# Antibody replacements against a phage tail protein

The target was a phage tail protein: MKIKVSQLSNRVHEVKRSNRNMEKMYDLQLMMAKADDIADMEPVEIIKIQRDMLHDSIDFLTTVLGLNKQETEKLGDLEFADTIQAVNYTFERMMGMSDEDIDLAAKKQDASKSKD

The starting Fv, numbered sequentially along each chain: VH: QVQLVESGGGLVKPGGSLRLSCVSSGFDILKYIMSWVRQAPGGGLEWVANIVLGVGQEYYVDSVKGRFTSSRDNTKNSLFLQLNSLRAEDTGIYYCTRQRIKDRNWGQGTLVTVSS VL: DVVLTQSPLSLPVILGQPASISCRSSQSLLSLLRSKNLNWFQQRPGQSPRRLIYKVSNRVSGVPERFSGSGSGTDFTLEISRVEAEDVGIYYCMQRFLLYETFGQGTKVEIK

In silico complex, binder last:
């Protein structure tokens, strides 16, 4: 599939749903699930889980999108929230959502919020 | 017995400042995630901050970032929240909480009113 | 950003009847993952909130069995099998991602 991640560049990335790429996606999902226990962690463990999350997110994007040097430097300069947005978008596309599907879901959510 | 007691709320004009305190007993605030959650008039909870005092990490909702900061008194097991550049939308009851996955200990709250 | 949308916002109930509150998470990494960090809080009139349910379906110790949570993906539900007078109050869903939290708007439960 073809993916463009605007946080990194205007380049179109060819992403395959290969077993290797899907395994890397699942590994990051499992890391995020482990982070669900952060509220019971000791303070030093809280630092470690956040660092591991950032490391695995950067590794996922770099590998799955096949980033070049300029894009890798750009990724290193992003704030964490932008990195997570890029990860989330890449996951949605890899799971079969089109850009149109993502936009339609966002519109439905906004309509629900406007109702009291 | 875990107890949290907030104080320092009051009436203040827009642009003003307040310092909230959370005096805690029955646990060491340095070993937990401490939180501030506020409740607007008419209901509605909003998470304001998570603070990991043991390693000096602070996380804020975007609307208060740069205006609110935290500190502690090492001798009194006390957490402080400095509220600067207050706005009308900051009005509410401010709760101090101790984070856990299964439960969350809450104080009684302290009222902050920002009005001309 | 994760947004939690509760439905209904006001829920008049009859004592002894079931009640159901819905919480929908916006599409995001957390909504599409196997992570189940969705919580339910209850705030009785004049009291501080308390957690009822953690990780979608686990009751906190001391919470009555009439409360149950369920759901997956983006859609979550809190059910009260038989409403009692003490169940009056505001109910919030809440989701955490790392050290960031989001609450739903709240659902006010009142006895008819």
């Amino acid at each position: 599939m073809k993916i463009k991640v605007s946080q990194l560049s205007n380049r179109v990335h060819e992403v395959k749903r290969s077993n290797r790429n899907m395994e890397k996606m699942y590994d990051l999902q499992l890391m995020m699930a482990k982070a669900d226990d952060i509220a019971d962690m000791e303070p030093v463990e809280i630092i470690k889980i956040q660092r591991d999350m950032l490391h695995d997110s950067i590794d996922f994007l770099t590998t799955v999108l096949g980033l070049n040097k300029q894009e890798t430097e750009k990724l290193g300069d992003l704030e964490f929230a932008d990195t997570i947005q890029a990860v989330n978008y890449t996951f949605e596309r890899m799971m079969g959502m089109s850009d149109e599907d993502i936009d339609l879901a966002a519109k439905k959510q906004d309509a629900s919020k406007s109702k009291d | 017995q875990v107890q949290l007691v907030e104080s320092g709320g009051g009436l203040v004009k827009p642009g003003g400042s307040l310092r909230l305190s959370c005096v805690s007993s029955g646990f060491d605030i340095l070993k937990y995630i401490m939180s501030w959650v506020r409740q607007a008039p008419g209901g509605g909870l909003e998470w304001v901050a998570n603070i990991v005092l043991g390693v000096g990490q602070e996380y804020y909702v975007d609307s208060v970032k740069g205006r609110f900061t935290s500190s502690r008194d090492n001798t009194k097991n006390s957490l402080f929240l400095q509220l600067n550049s207050l706005r009308a939308e900051d009005t509410g009851i401010y709760y101090c909480t101790r984070q856990r996955i299964k439960d969350r200990n809450w104080g009684q709250g302290t009222l902050v009113t920002v009005s001309s | 950003d994760v947004v939690l949308t509760q439905s209904p916002l006001s829920l008049p109930v009859i004592l002894g009847q079931p009640a159901s509150i819905s919480c929908r998470s916006s599409q995001s990494l957390l909504s599409l993952l196997r992570s189940k960090n969705l919580n339910w809080f209850q705030q009785r009139p004049g009291q501080s909130p308390r957690r009822l349910i953690y990780k979608v379906s686990n009751r906190v110790s001391g919470v009555p069995e009439r409360f149950s949570g369920s759901g997956s993906g983006t859609d979550f539900t809190l059910e009260i099998s038989r409403v009692e007078a003490e169940d009056v109050g505001i109910y919030y869903c809440m989701q955490r991602f790392l050290l960031y939290e989001t609450f739903g708007q709240g659902t006010k439960v009142e006895i008819k």

All structures and binding changes here were computed, and none was measured in the lab.

## Round 1: VH K31S+R100N, VL L29Y+R96K

The predicted binding call for this set was a large loss. In the parent, VH Arg100 formed a salt bridge with target Asp40, which neutral asparagine cannot do, and VL Leu29 held target Asn88 through packing and a backbone hydrogen bond. VH Lys31 and VL Arg96 only brushed the target. The variant had no reliable pose to show what went wrong.

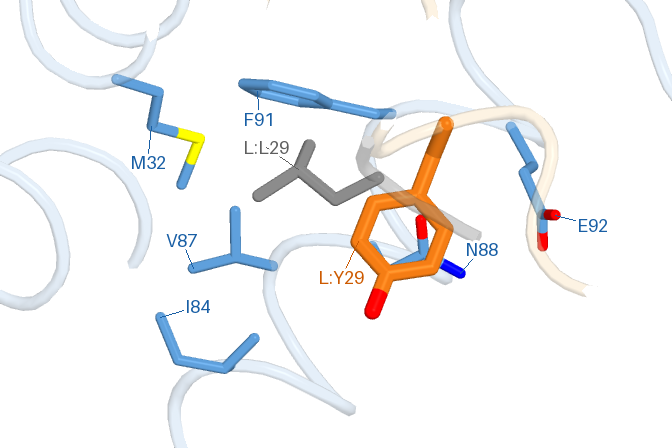
VL L29Y overlaid on the parent's pose near target Asn88 and Phe91, with old side chains gray, new ones orange and target residues blue. Each close-up shows one of several predicted models, with close polar atoms joined by dashes; only those that persist from model to model count as bonds in the text.

## Round 2: VH V55M, VL S35N+R96L+L98Y

Here, predicted binding went sharply downward, and the placement became uncertain. VH Val55 had rested on target Pro43 and Ile47, VL Ser35 had hydrogen-bonded to target Asp36, and VL Leu98 had nestled against target Met53 and Phe80. All three grew, so crowding was one possible cause.

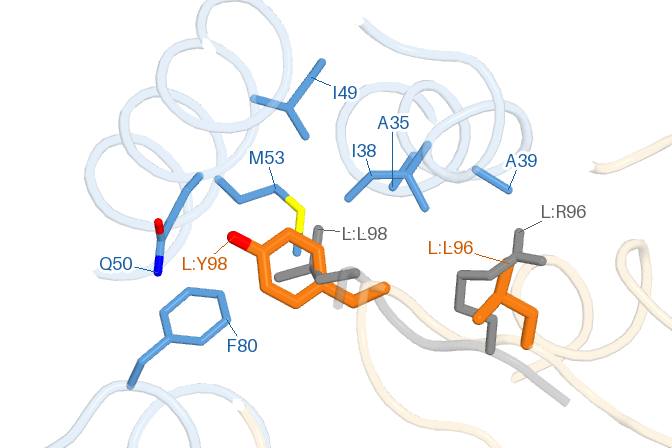
VL R96L+L98Y near target Ile38, Met53 and Phe80.

## Round 3: VH G54K+I101K, VL L32T

These replacements greatly weakened predicted affinity. VH Lys54 reached target Pro43. VH Lys101 gained a salt bridge to target Asp37 and kept the backbone bond to Asp40, but gave up isoleucine's packing on Asp37, Ala39 and Asp40. VL Thr32 lost leucine's contact with target Glu92, and VH Gln57 lost its hydrogen bond to target Gln50. The new charge pair apparently could not compensate.

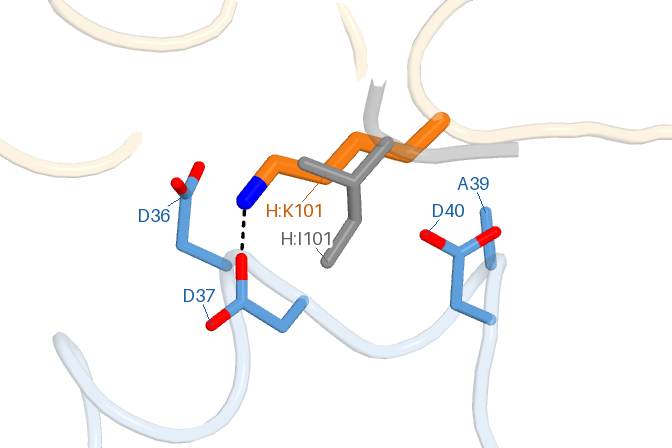
VH I101K beside target Asp37, Ala39 and Asp40.

## Round 4: VL L32G+S35N+L98I+L99V

The computed call was a heavy loss, with no dependable pose. Glycine removed the VL Leu32 side chain altogether. VL Leu98 and Leu99, the latter lying against target Ile38, became residues that branch nearer the backbone. They remained hydrophobic, but their shapes may have fitted less well.

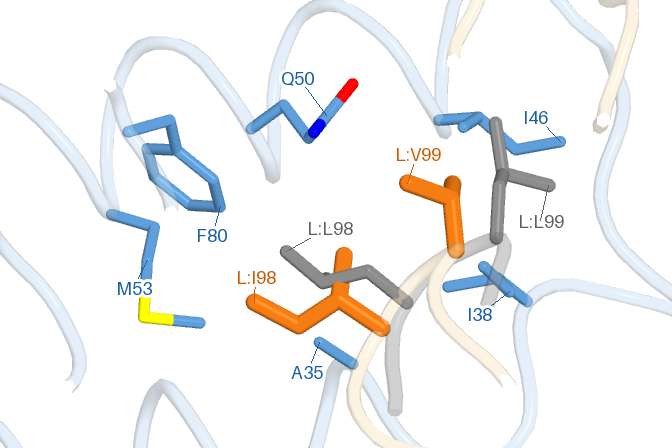
VL L98I+L99V near target Ile38, Met53 and Phe80.

## Round 5: VH R100K, VL Q27I+L99S

For this trio, modelled binding fell steeply and no clear pose emerged. VH Lys100 kept the positive charge, and VL Gln27 had only skimmed target Asn88 and Glu92. We might suspect VL Ser99, a small polar substitute for the leucine on target Ile38, though it was not tested alone.

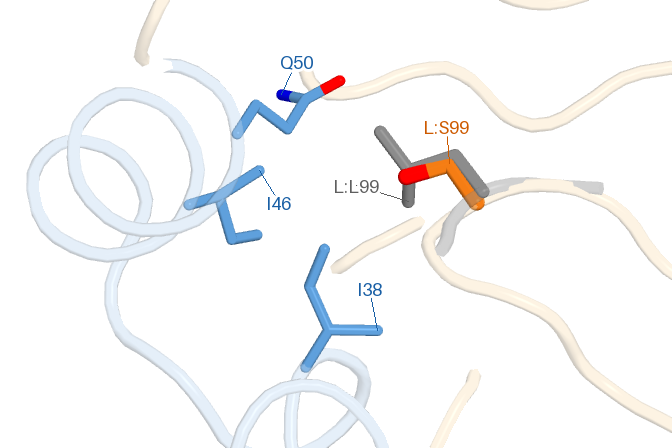
VL L99S overlaid on the parent's pose near target Ile38.

## Round 6: VH G54R, VL L32K+K36W

This combination weakened expected affinity severely. VH Gly54 and VL Lys36 had merely grazed target Pro43 and Asp36, respectively, and both became bulkier. On paper, VL Lys32 could pair with target Glu92, but the pose was too uncertain to support that.

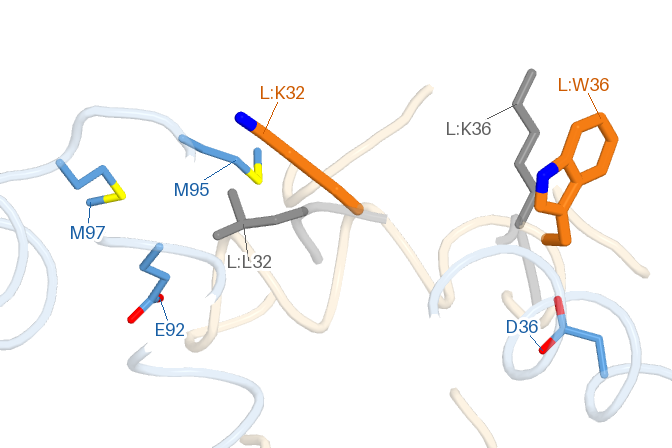
VL L32K+K36W overlaid on the parent's pose near target Asp36 and Glu92.

## Round 7: VH K31W+V55R+Q57H+I101G

The predicted call here was a large loss, without a trustworthy placement. VH Arg55 brought charge to a position facing nonpolar target Pro43 and Ile47, while VH His57 replaced a hydrogen-bonding partner of target Gln50. VH Gly101 had no side chain to cover target Ala39. Any of these could have contributed.

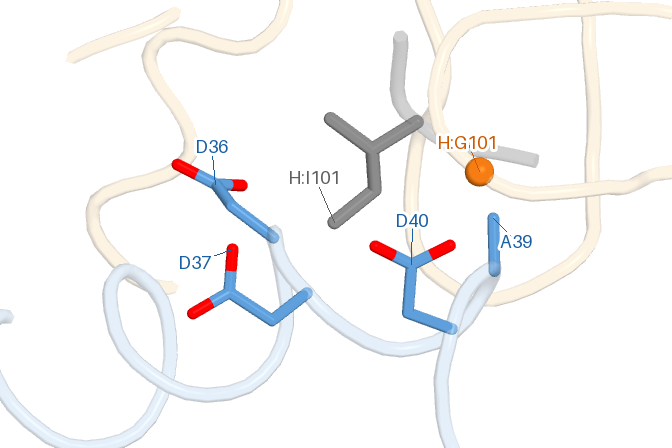
VH I101G overlaid on the parent's pose near target Asp37, Ala39 and Asp40.

## Round 8: VL L29Y+L33K+L98H

Computed binding moved far downward, leaving the pose unresolved. VL Leu33 had sat against target Met32 and Phe91, and VL Leu98 against Met53 and Phe80. Burying lysine or histidine against such oily surfaces usually costs favorable interactions with water, which may explain the drop.

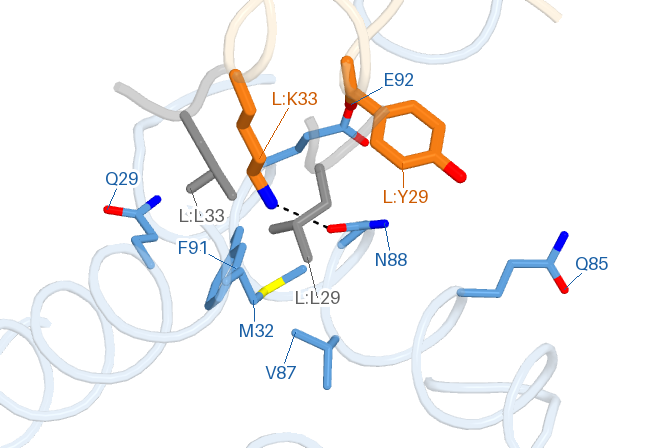
VL L29Y+L33K near target Met32, Asn88 and Phe91.

## Round 9: VH Q99L+I101R, VL L29M+L98V

These changes plainly weakened predicted affinity. VH Arg101 formed a salt bridge with target Asp37 but lost the packing on Ala39 and Asp40 and the backbone bond to Asp40. VH Leu99 stayed peripheral. VL Met29 reached target Phe91 and Met95, whereas the shorter VL Val98 lost Phe80 and barely met Met53. VH Gln57 and Tyr59 also lost their hydrogen bonds to target Gln50. The losses seemingly outweighed the additions.

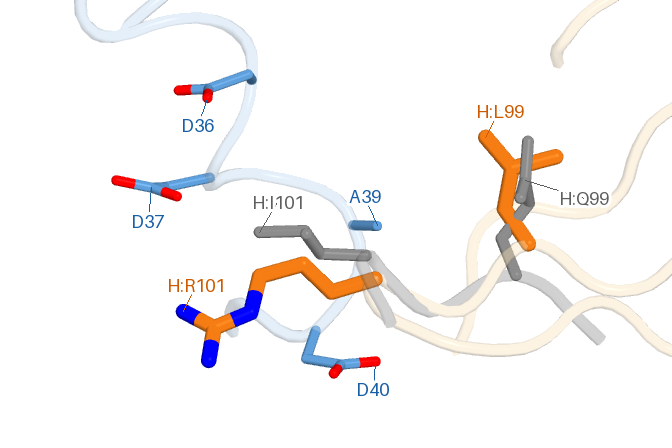
VH Q99L+I101R beside target Asp37, Ala39 and Asp40.

## Round 10: VL S28T+N37W+L99Q

The modelled call was a steep loss, with no convincing pose. VL Ser28 had lightly touched target Asn88 and Glu92. VL Asn37, at the edge of target Asp36, became a bulky tryptophan, and polar VL Gln99 replaced the leucine on target Ile38. Either crowding or poorer hydrophobic packing was plausible.

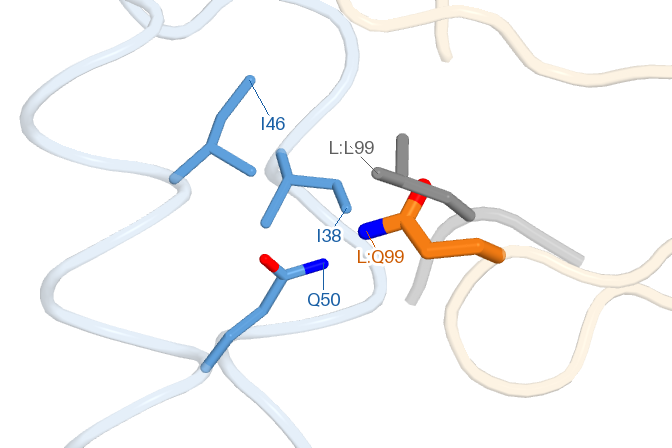
VL L99Q near target Ile38, Ile46 and Gln50.

## Round 11: VH Q99N+I101V, VL L99M

Predicted binding went clearly upward, and this variant became the parent. VH Val101 preserved isoleucine's packing on target Asp37, Ala39 and Asp40, along with the backbone bond. VL Met99 still covered target Ile38, and VH Asn99 still only brushed target Ala39. Elsewhere, VH Val55 picked up target Val44. So the chemistry was conserved, and the contacts did not single out a source for the gain.

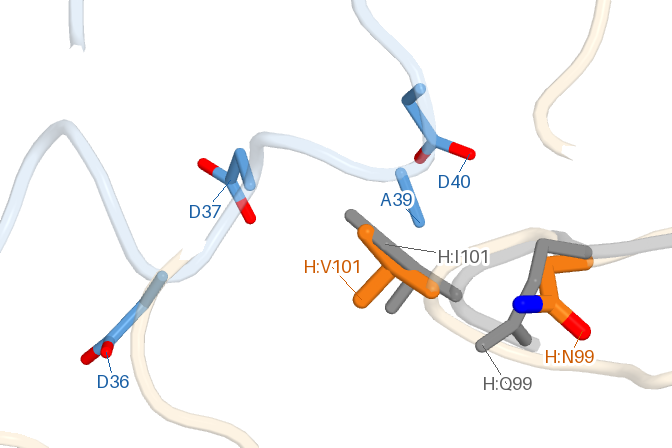
VH Q99N+I101V beside target Asp37, Ala39 and Asp40.

## Round 12: VH L30N+K31M, VL L98M

Against the new parent, this set greatly reduced expected affinity and gave no reliable pose. VH Leu30 and Lys31 had only skirted target Pro43. VL Met98 replaced the branched leucine on target Met53 and Phe80 with a more flexible chain, perhaps loosening that fit.

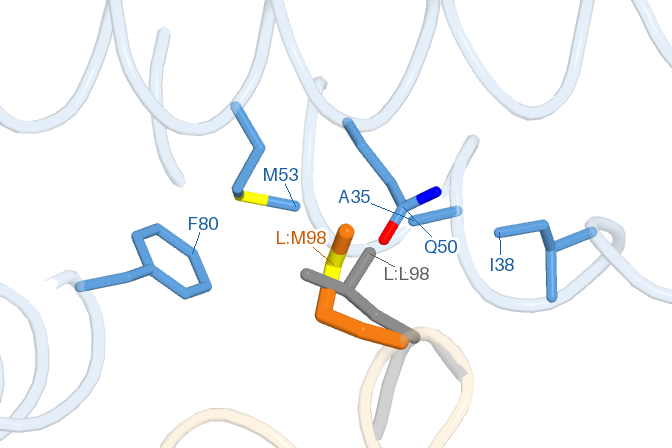
VL L98M overlaid on the parent's pose near target Met53 and Phe80.

## Round 13: VH K31Q+I33Y, VL N37K

The computed call was a major loss, and the placement was doubtful. VH Ile33 had fitted against target Ala39 and Ile46, where tyrosine might be too large. In this parent, VL Asn37 hydrogen-bonded to the backbone of target Asp36, a geometry the longer lysine might not reproduce.

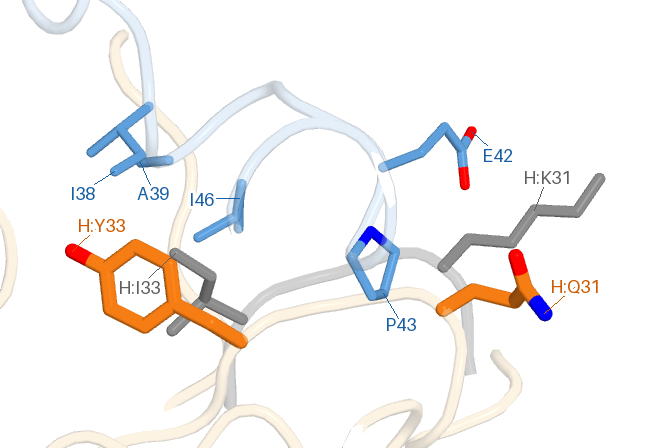
VH K31Q+I33Y near target Ala39, Pro43 and Ile46.

## Round 14: VH R100Y, VL L32S+S35N+F97R

Here, modelled binding dropped a long way, with no settled pose. By now, VH Arg100 and VL Leu32 made only glancing contacts. The likelier costs were replacing VL Phe97, which lay on target Phe80 and Ile84, with charged arginine, and disturbing the bond from VL Ser35 to target Asp36.

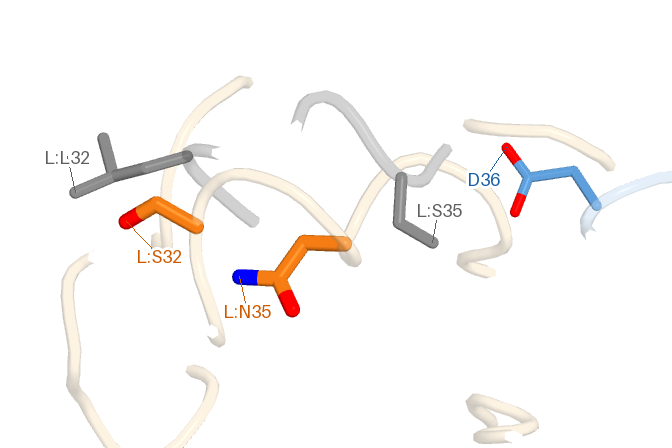
VL L32S+S35N overlaid on the parent's pose near target Asp36.

## Round 15: VH G56N+R100K+K102E, VL L32F

These replacements clearly improved predicted affinity and were kept. Where VL Leu32 had just grazed target Gln29, phenylalanine packed against target Val87, Asn88 and Phe91, a largely nonpolar patch suited to an aromatic ring. VH positions 56 and 102 made no lasting contact before or after, and VH Lys100 remained marginal, like the arginine. The ring offered the most visible explanation, although no variant isolated it.

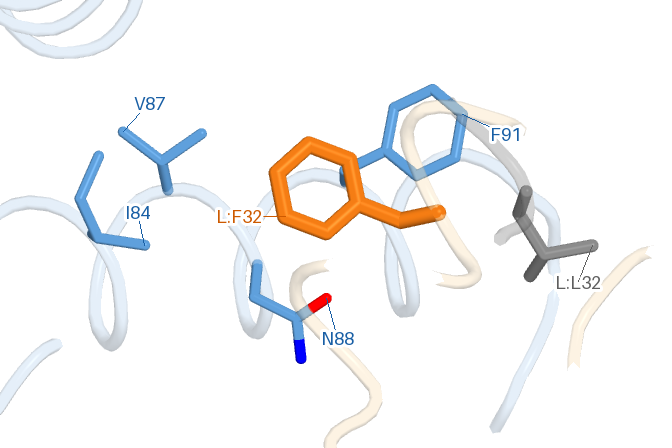
VL L32F beside target Val87, Asn88 and Phe91.

## The resulting design and the target's preferences

The best design carried VH G56N+Q99N+R100K+I101V+K102E and VL L32F+L99M, from rounds 11 and 15. It had a confidently modelled interface and better predicted binding than the start.

Its sequence was: VH: QVQLVESGGGLVKPGGSLRLSCVSSGFDILKYIMSWVRQAPGGGLEWVANIVLGVNQEYYVDSVKGRFTSSRDNTKNSLFLQLNSLRAEDTGIYYCTRNKVEDRNWGQGTLVTVSS VL: DVVLTQSPLSLPVILGQPASISCRSSQSLLSFLRSKNLNWFQQRPGQSPRRLIYKVSNRVSGVPERFSGSGSGTDFTLEISRVEAEDVGIYYCMQRFLMYETFGQGTKVEIK

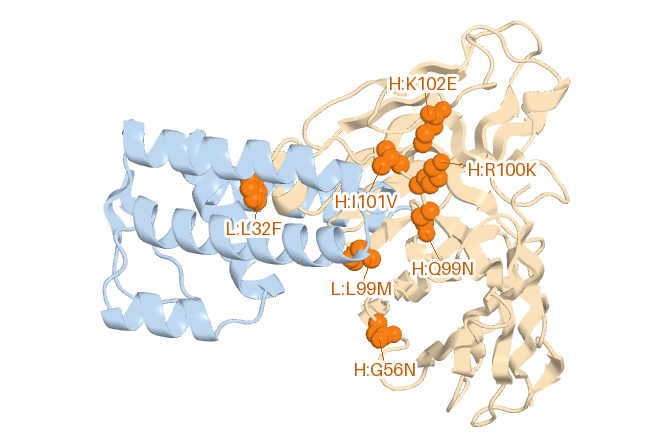
The final complex, with the target pale blue, the binder pale orange and changed side chains as orange spheres.

So what did this helical surface want? Because replacements always came in groups, our lessons about single positions remain inferences.

The predictions favored well-fitted hydrophobic side chains. In VL, that meant Phe32 on target Val87 and Phe91, Leu33 on Met32, Phe97 on Met32 and Ile84, Leu98 on Met53 and Phe80, and methionine or leucine at 99 on Ile38. In VH, Ile33, Val52 and Val55 together covered target Pro43, Ile46 and Ile47. VH 101 suited valine or isoleucine, packed on target Ala39 with its backbone bonded to Asp40.

Around that core, the favored design kept precise polar partners: VL Ser35 and Asn37 for target Asp36, VL Lys55 for Asp37, VL Ser28 and the Leu29 backbone for Asn88, and VH Tyr59 for Gln50.

The predictions argued against sets that replaced VL Leu98, even conservatively, put asparagine at VL 35, or brought polar or charged groups onto the hydrophobic patches. They also disfavored those that traded the snug packing at VH 101 for a salt bridge, however inviting the target's aspartates looked.